Engineer: The target is a DUF3224 domain-containing protein: MTTHATGTFAFANWDESTVGEAGDGLKLARATVTNSFSGTLEAERTTCEYAITYFTDKTGVCAGYELVTGTLGGRTGSFVFVQHGAFGEDGKIHCSLEVVPGSGTGELAGLTGKGGFVAMTGQSTTPYSFEYDLG

The starting minibinder is: SEEKREAMRRLKEIRKELRKIREIVERGEVEGLSPEEAREIMRRLRRYIGELDHLYKINNSLSIFYAINEAYNLYDRAKALLKKAKKEKGKQ

Here is the predicted structure of the unmutated complex.
């Protein structure tokens, strides 16, 4: 049986660097960021990293991992999200979230889940949602 | 680029608004606030302004997006501190 999780998160300390460039705007970058989640998931200052491919200076995709420590639906523990995102001409970042199976600890042992978010410029927080199961 | 220049303009405007909030608290314009409460609010506001100043150093494509949204978050948190302080005054 899955449970619906919703809320918002805020990010801070985005730190990006170029890894390599090939001409015509194709670029590989990496970034780290910290996130704080509110709502069904409550977690402060997560550790999140991304590998980023820019197709142009405004478009690209990313993949990353985010280590979360906090409380999900009243249960305390840690887990890892794997994320895949895309950003393009609509000015939005579309990102999927999936719990890495086997990453849950404490009261979150056995956690699985899938969902995502859409981030838009000018928002102080970003809404998220995912469905999760504890077995 | 034009996008980067607009982002820097927005960051400057937000910084100015945070400084106004700090000045309101610093001048004691929030009556009924204890000295200890005022010191804690000032500490948080100083930290938010420092965090915003770090954002001026981020100037590539995704970092522009992230800096703008982080600045809006810092501003919203500063406004919430001031609103909370005024609400406690209103209970007296």
């Amino acid at each position: 049986m899955t449970t619906h999780a919703t809320g918002t998160f805020a990010f801070a300390n985005w730190d990006e660097s170029t890894v390599g460039e090939a001409g015509d705007g194709l670029k590989l970058a990496r970034a780290t960021v910290t996130n704080s989640f509110s709502g069904t998931l409550e977690a402060e200052r997560t550790t999140c990293e991304y590998a980023i491919t820019y197709f142009t200076d405004k478009t690209g995709v990313c993949a990353g991992y985010e280590l979360v420590t906090g409380t999900l639906g009243g249960r305390t523990g840690s887990f890892v999200f794997v994320q895949h995102g895309a950003f393009g001409e609509d000015g939005k970042i579309h990102c999927s979230l999936e719990v890495v199976p086997g990453s849950g600890t404490g009261e979150l042992a056995g956690l699985t889940g899938k969902g995502g978010f859409v981030a838009m410029t000018g928002q102080s927080t970003t809404p998220y949602s995912f469905e999760y199961d504890l077995g | 680029s034009e996008e980067k220049r607009e982002a820097m303009r927005r960051l400057k405007e937000i910084r100015k608004e945070l400084r106004k909030i700090r000045e309101i608290v610093e001048r004691g314009e929030v009556e009924g606030l204890s000295p200890e409460e005022a010191r804690e609010i000032m500490r948080r506001l100083r930290r938010y302004i420092g965090e915003l100043d770090h954002l001026y150093k981020i100037n590539n494509s995704l970092s522009i997006f992230y800096a703008i949204n982080e600045a809006y978050n810092l501003y919203d948190r500063a406004k919430a501190l001031l609103k909370k302080a005024k609400k406690e005054k209103g209970k007296q």

Analyst: Every structure and every effect on binding here is computed rather than measured.

Engineer: What happens with Val30→Thr in the binder's first helix and Phe65→Leu in its third?

Analyst: Predicted binding is much stronger, and this design becomes the incumbent. Position 30 has no steady target contact either way. Leu65 meets the same target residues as phenylalanine: Phe11, Ile93, Ala119, Met120 and Thr121. Elsewhere, binder Ser61 gains hydrogen bonds to the backbone of target Asp57 and Lys58. The binder may sit better, but neither substitution can be credited alone.

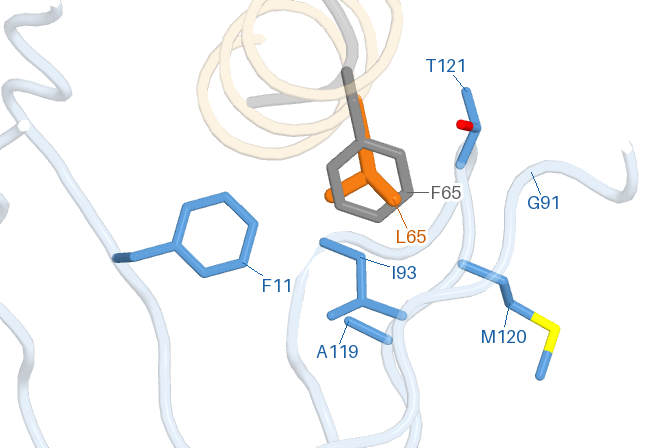
Phe65→Leu, old side chain gray and new orange, with target residues including Phe11, Ile93 and Met120 in blue. Each close-up shows one of several predicted models, with close polar atoms joined by dashes; some don't hold up in repeat predictions, and the text doesn't count them.

Engineer: How about Arg15→Gln in the first helix, with Leu65→Phe?

Analyst: Predicted binding is weaker, so the incumbent stays. Neither residue at 15 steadily touches the target. Phe65 keeps leucine's partners, but binder Ser61 loses its hydrogen bond to target Lys58. The larger ring might shift that binder loop, though its effect isn't isolated.

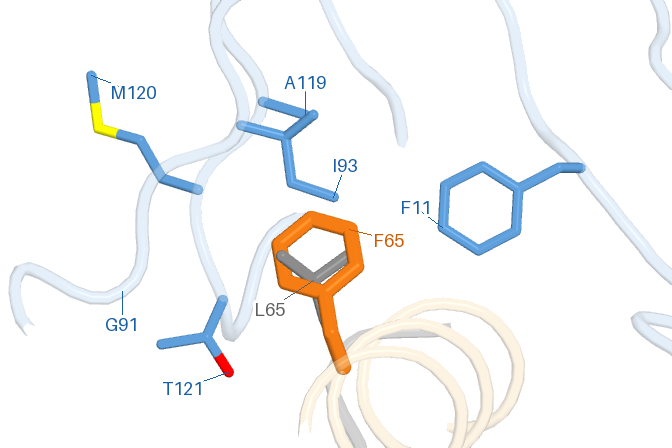
Leu65→Phe beside target Phe11, Ile93, Ala119 and Met120.

Engineer: What do Glu3→Asp in the first helix and Asn69→Thr in the third do?

Analyst: Predicted affinity is far lower, and both are dropped. The shorter Asp3 loses a salt bridge to target Lys58. Asn69 hydrogen-bonds to the target backbone at Met120, Gly122 and Gln123, whereas threonine keeps only a contact with target Phe11. It probably lacks the reach and bonding pattern of asparagine's amide, though either loss could matter.

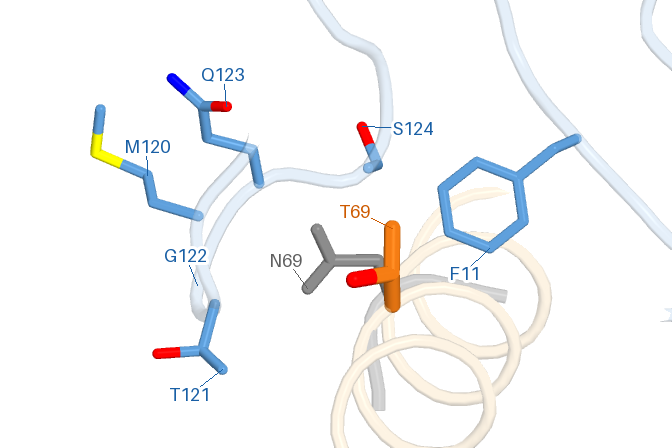
Asn69→Thr with target Phe11 and Met120 through Ser124.

Engineer: And Asp53→Tyr, in the second helix?

Analyst: Predicted binding is improved, making this the incumbent. Aspartate has no steady partner on the target, while tyrosine lies against target Thr121 and hydrogen-bonds to the backbone of Gly122. Its long aromatic side chain, tipped with a hydroxyl, seems to span a gap to that loop.

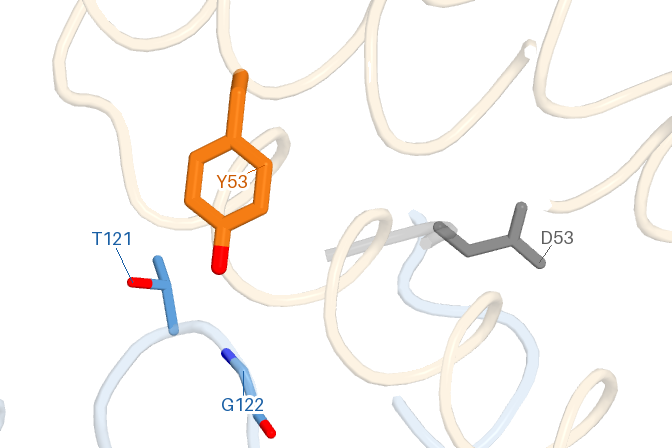
Asp53→Tyr near target Thr121 and Gly122, with the old binder laid onto the new pose.

Engineer: What about Glu70→Tyr, in the third helix?

Analyst: That reduces predicted binding, so Glu70 stays. Glutamate touches target Phe11 and Ala12 and hydrogen-bonds to the backbone of Asn13 and Trp14. Tyrosine retains only the Ala12 contact. A carboxylate can accept hydrogen bonds from neighbouring backbone NH groups, an arrangement the bulky ring probably cannot match.

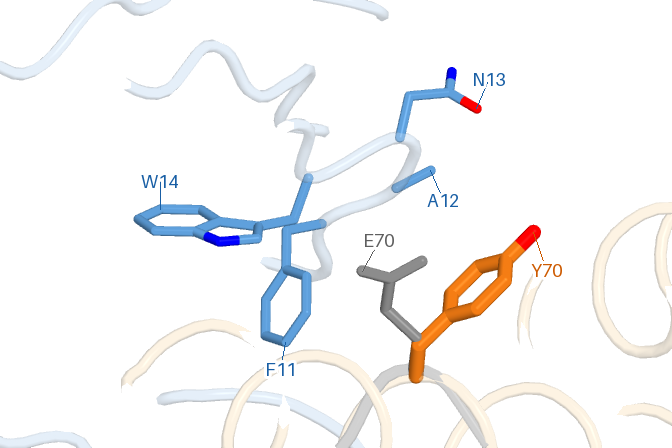
Glu70→Tyr alongside target Phe11 through Trp14.

Engineer: Suppose Arg19→Gln in the first helix comes with Asn73→Tyr in the third?

Analyst: Predicted affinity is lower, and neither is kept. Position 19 only grazes target Asn13 either way. Tyr73 spreads over target Ala10, Ser124 and Thr125 but gives up asparagine's hydrogen bond to the Ser124 backbone. Binder Tyr53 also loses its bond to target Gly122. Broader contact may not make up for those polar links.

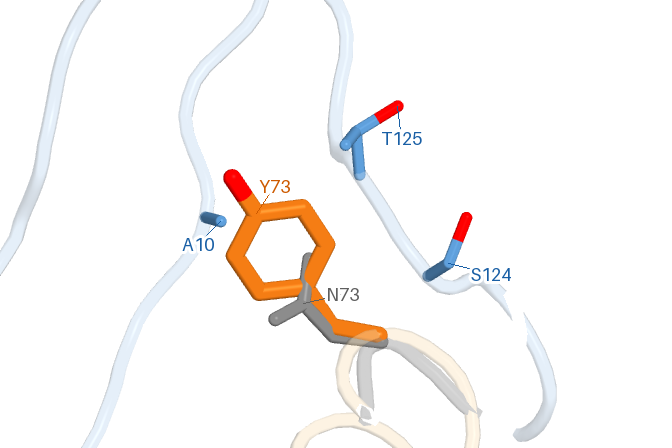
Asn73→Tyr with target Ala10, Ser124 and Thr125.

Engineer: How do the third-helix neighbours Asn69→Glu and Glu70→Val fare?

Analyst: Predicted binding is far weaker, leaving the incumbent in place. The binder cannot be placed reliably, so its new contacts are unknown. Both original residues hydrogen-bond to the target backbone. Glutamate lacks asparagine's donor group and valine's side chain cannot hydrogen-bond, so both attachments may be disrupted.

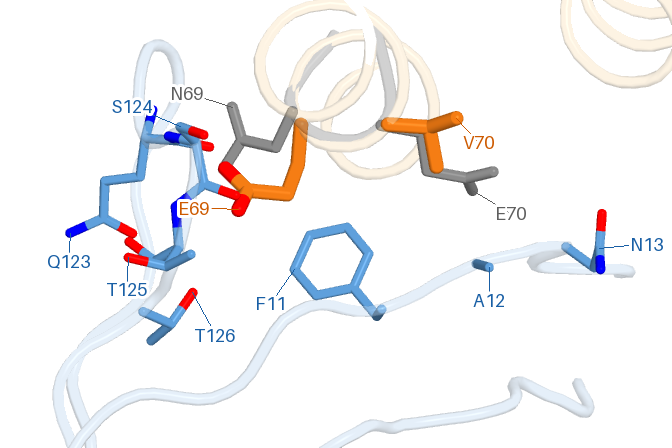
Asn69→Glu and Glu70→Val laid onto the earlier design's pose, near target Phe11 through Asn13 and Gln123 through Thr126.

Engineer: What comes of Asn60→Gly, in the loop before the third helix, together with Leu65→Phe?

Analyst: Predicted binding is stronger, and both enter the incumbent. Asn60 rests against target Lys58, while glycine only brushes Asp57 and Lys58. Phe65 keeps leucine's contacts with target Ile93, Met120 and Thr121 and adds Ala119. Since phenylalanine also appears in the weaker design of earlier comparisons, it isn't clearly the better residue. Glycine's flexibility might help the ring settle, but the substitutions aren't separated here.

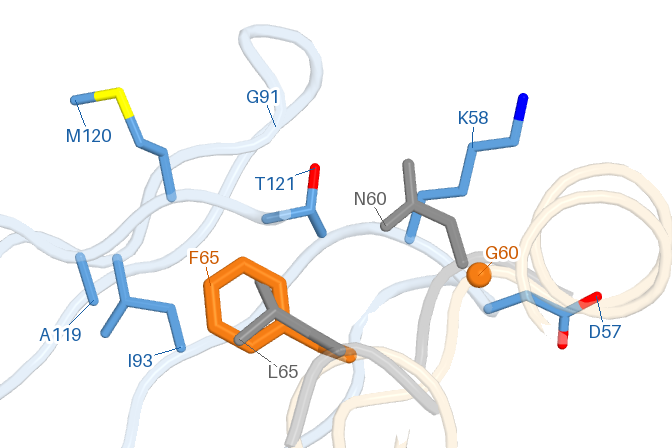
Leu65→Phe and Asn60→Gly with target Asp57, Lys58, Ile93 and Ala119 through Thr121.

Engineer: And Leu62→Ser with Glu70→Lys, both in the third helix?

Analyst: Predicted binding is greatly reduced, so both are discarded. No dependable pose emerges. In the incumbent, Leu62 nestles among target Trp14, Ile52, Tyr54, Phe87 and Ile93. Small, polar serine would probably leave that hydrophobic pocket underfilled, and lysine cannot accept the hydrogen bonds that glutamate can. Either could contribute.

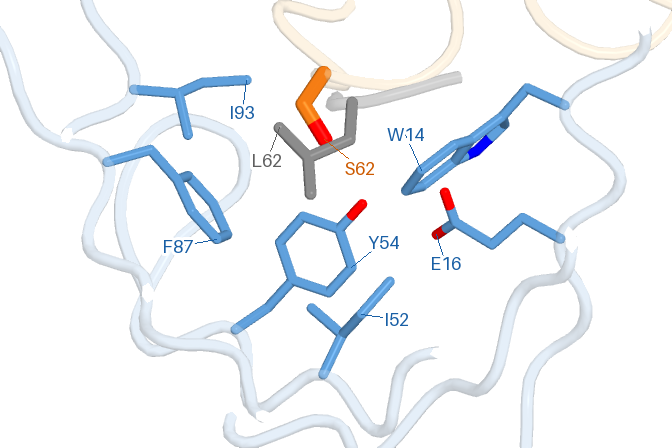
Leu62→Ser laid onto the earlier design's pose, among target Trp14, Ile52, Tyr54, Phe87 and Ile93.

Engineer: What is the effect of Tyr53→Gln with Asn69→Ser?

Analyst: Predicted affinity is lower, and the incumbent stands. Gln53 loses tyrosine's hold on target Thr121 and Gly122. Ser69 still touches target Phe11 but makes none of asparagine's backbone hydrogen bonds. Both withdraw from the same target loop, suggesting that polarity is not enough without suitable length and shape.

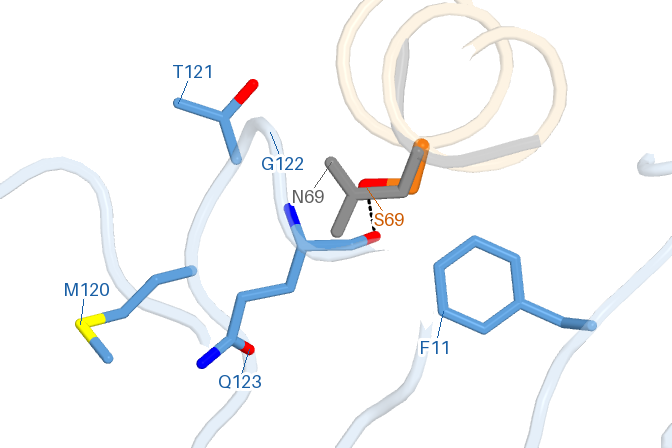
Asn69→Ser beside target Phe11 and Met120 through Gln123.

Engineer: How does Tyr66→His, in the third helix, compare?

Analyst: Predicted binding is essentially unchanged, and Tyr66 is retained. Histidine still lies against target Phe11 and Trp14, but no longer reaches Val33 or Ile93. A smaller ring appears sufficient, perhaps because the aromatic neighbours matter most.

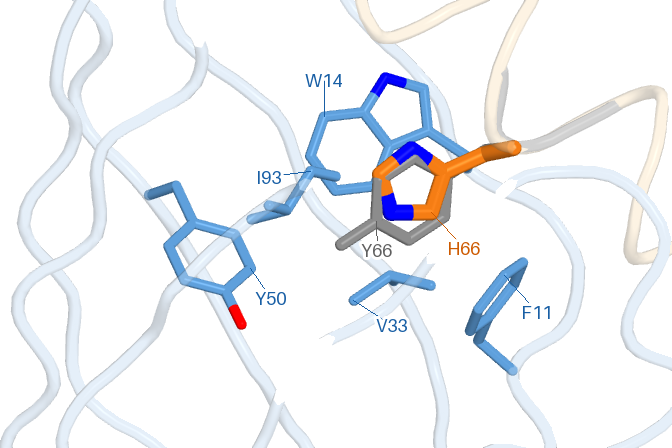
Tyr66→His among target Phe11, Trp14, Val33 and Ile93.

Engineer: And Tyr72→Leu, further along that helix?

Analyst: Predicted affinity is about the same, so the incumbent keeps Tyr72. Both side chains rest on target Gly122. That contact apparently needs neither an aromatic ring nor a hydroxyl.

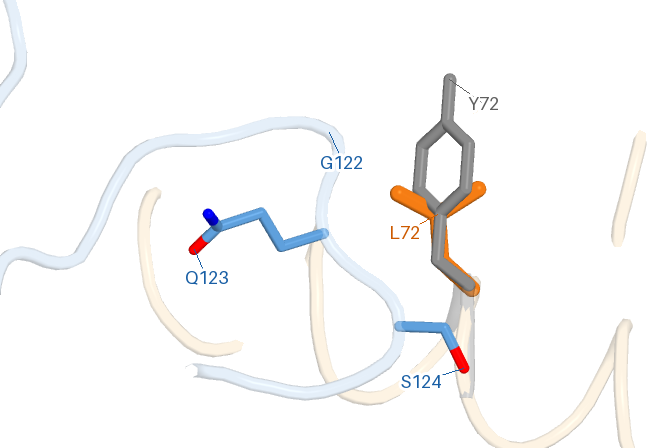
Tyr72→Leu near target Gly122, Gln123 and Ser124.

Engineer: What about Arg22→Val in the first helix and Ile68→Ser in the third?

Analyst: This design has weaker predicted binding and is set aside. Arg22 touches target Ala12 and Ile68 touches target Thr121, and neither smaller replacement keeps a steady contact. Binder Tyr53 also loses its grip on target Thr121 and Gly122. One or both original residues may therefore support the interface beyond their own contacts.

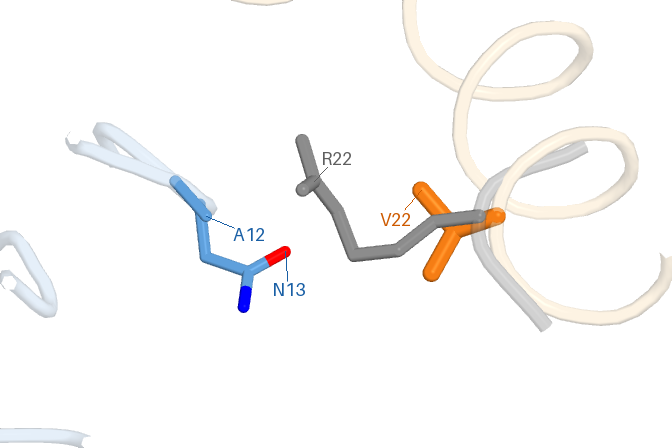
Arg22→Val near target Ala12 and Asn13.

Engineer: What happens with Leu62→Ile and Glu70→Leu?

Analyst: Predicted binding is reduced, and neither carries forward. Ile62 keeps most of the pocket contacts and the backbone hydrogen bond to target Tyr54, but loses target Ile93. Leu70 merely skims target Phe11, without glutamate's bonds to Asn13 and Trp14. Losing those bonds is a plausible cause, as with Glu70→Tyr alone, though isoleucine's different branching may also cost something.

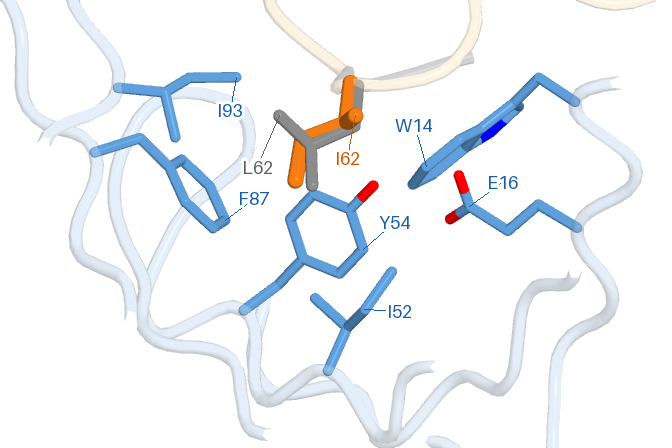
Leu62→Ile among target Trp14, Ile52, Tyr54, Phe87 and Ile93.

Engineer: How about Tyr53→Phe paired with Asn69→Glu?

Analyst: Predicted affinity is much lower, so the incumbent remains. The pose is too uncertain to supply new contacts. Phenylalanine lacks the hydroxyl that probably bonds to target Gly122, and glutamate would put a negative charge near the backbone carbonyls of that target loop. Both designs containing Glu69 fare very poorly, which casts suspicion on it, but neither isolates it.

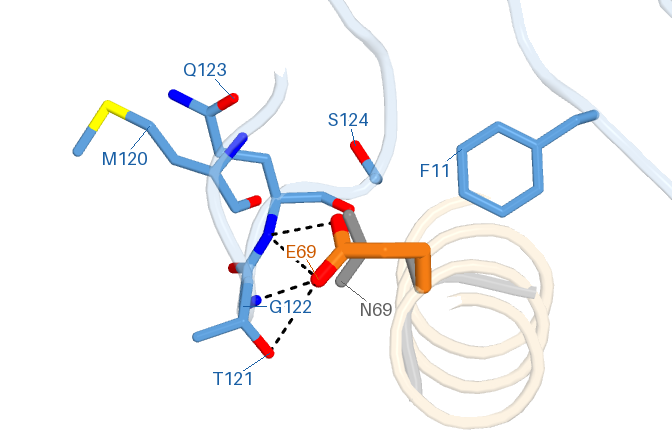
Asn69→Glu with target Phe11 and Met120 through Ser124.

Engineer: What does Asp76→Glu, in the third helix, do?

Analyst: It leaves predicted binding about level, and Asp76 stays. Glutamate still touches target Ser124 but loses aspartate's hydrogen bond to it, while binder Tyr72 gains contact with that serine. The bond may be worth little, or the new contact may offset it.

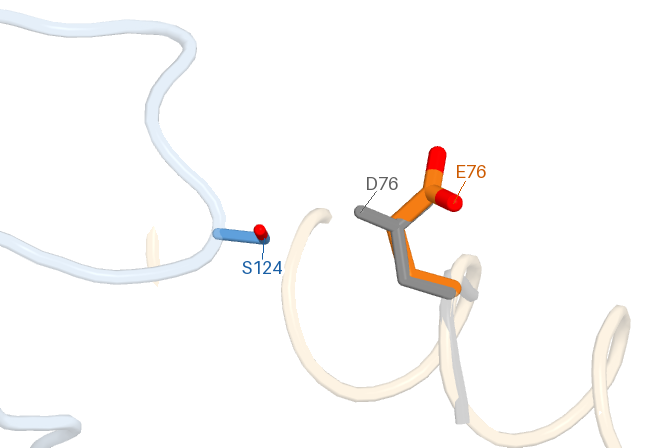
Asp76→Glu beside target Ser124.

Engineer: And Ser61→Val, in the loop before the third helix?

Analyst: There is no appreciable change in predicted affinity, so Ser61 is kept. Valine preserves the contact with target Tyr54 and adds both packing and a backbone-to-backbone hydrogen bond with target Asp57. Binder Lys4 stops resting against Asp57, so this may be an even trade.

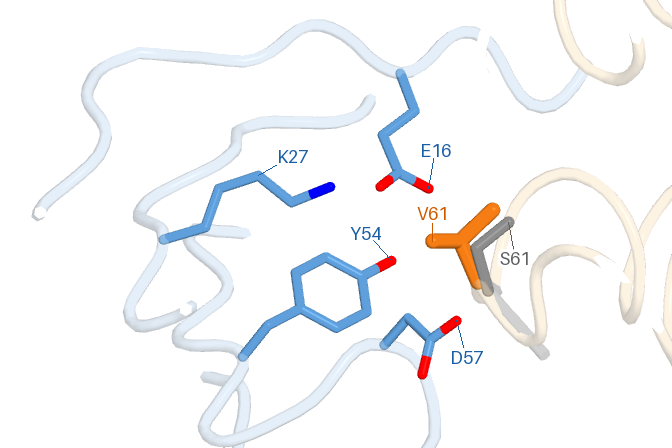
Ser61→Val near target Glu16, Lys27, Tyr54 and Asp57.

Engineer: Which design is best overall?

Analyst: The incumbent carrying Val30→Thr, Asp53→Tyr and Asn60→Gly, with position 65 back at phenylalanine. Its predicted binding is much stronger than the starting design's, and its interface is modelled with confidence.

Its sequence is: SEEKREAMRRLKEIRKELRKIREIVERGETEGLSPEEAREIMRRLRRYIGELYHLYKINGSLSIFYAINEAYNLYDRAKALLKKAKKEKGKQ

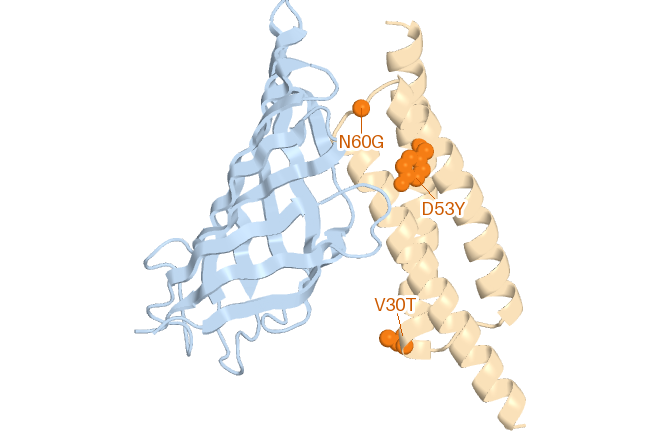
The whole final complex, with the target pale blue, the binder pale orange and side chains that differ from the start as orange spheres.

Engineer: What does this target want from a binder?

Analyst: The predictions favor a helix with a hydrophobic face flanked by side chains that hydrogen-bond to the target backbone. On the binder, that means leucine at 62 for the pocket around target Trp14 and Phe87, phenylalanine or leucine at 65 depending on context, and a ring such as tyrosine or histidine at 66.

They also favor binder Asn69, Asn73 and Tyr53 along the target loop from Met120 to Ser124, and binder Glu70 against target Asn13 and Trp14. Single substitutions support Tyr53 and Glu70, while the case for Leu62, Asn69, Asn73, the supporting Arg22 and Ile68, and a flexible Gly60 rests on paired changes. Binder positions 61, 72 and 76 tolerate the alternatives tried.

For predicted binding, avoid a small polar residue at 62, a shorter or acidic one at 69, and loss of the carboxylate at 70, and be wary of trading hydrogen bonds to the target backbone for bulk.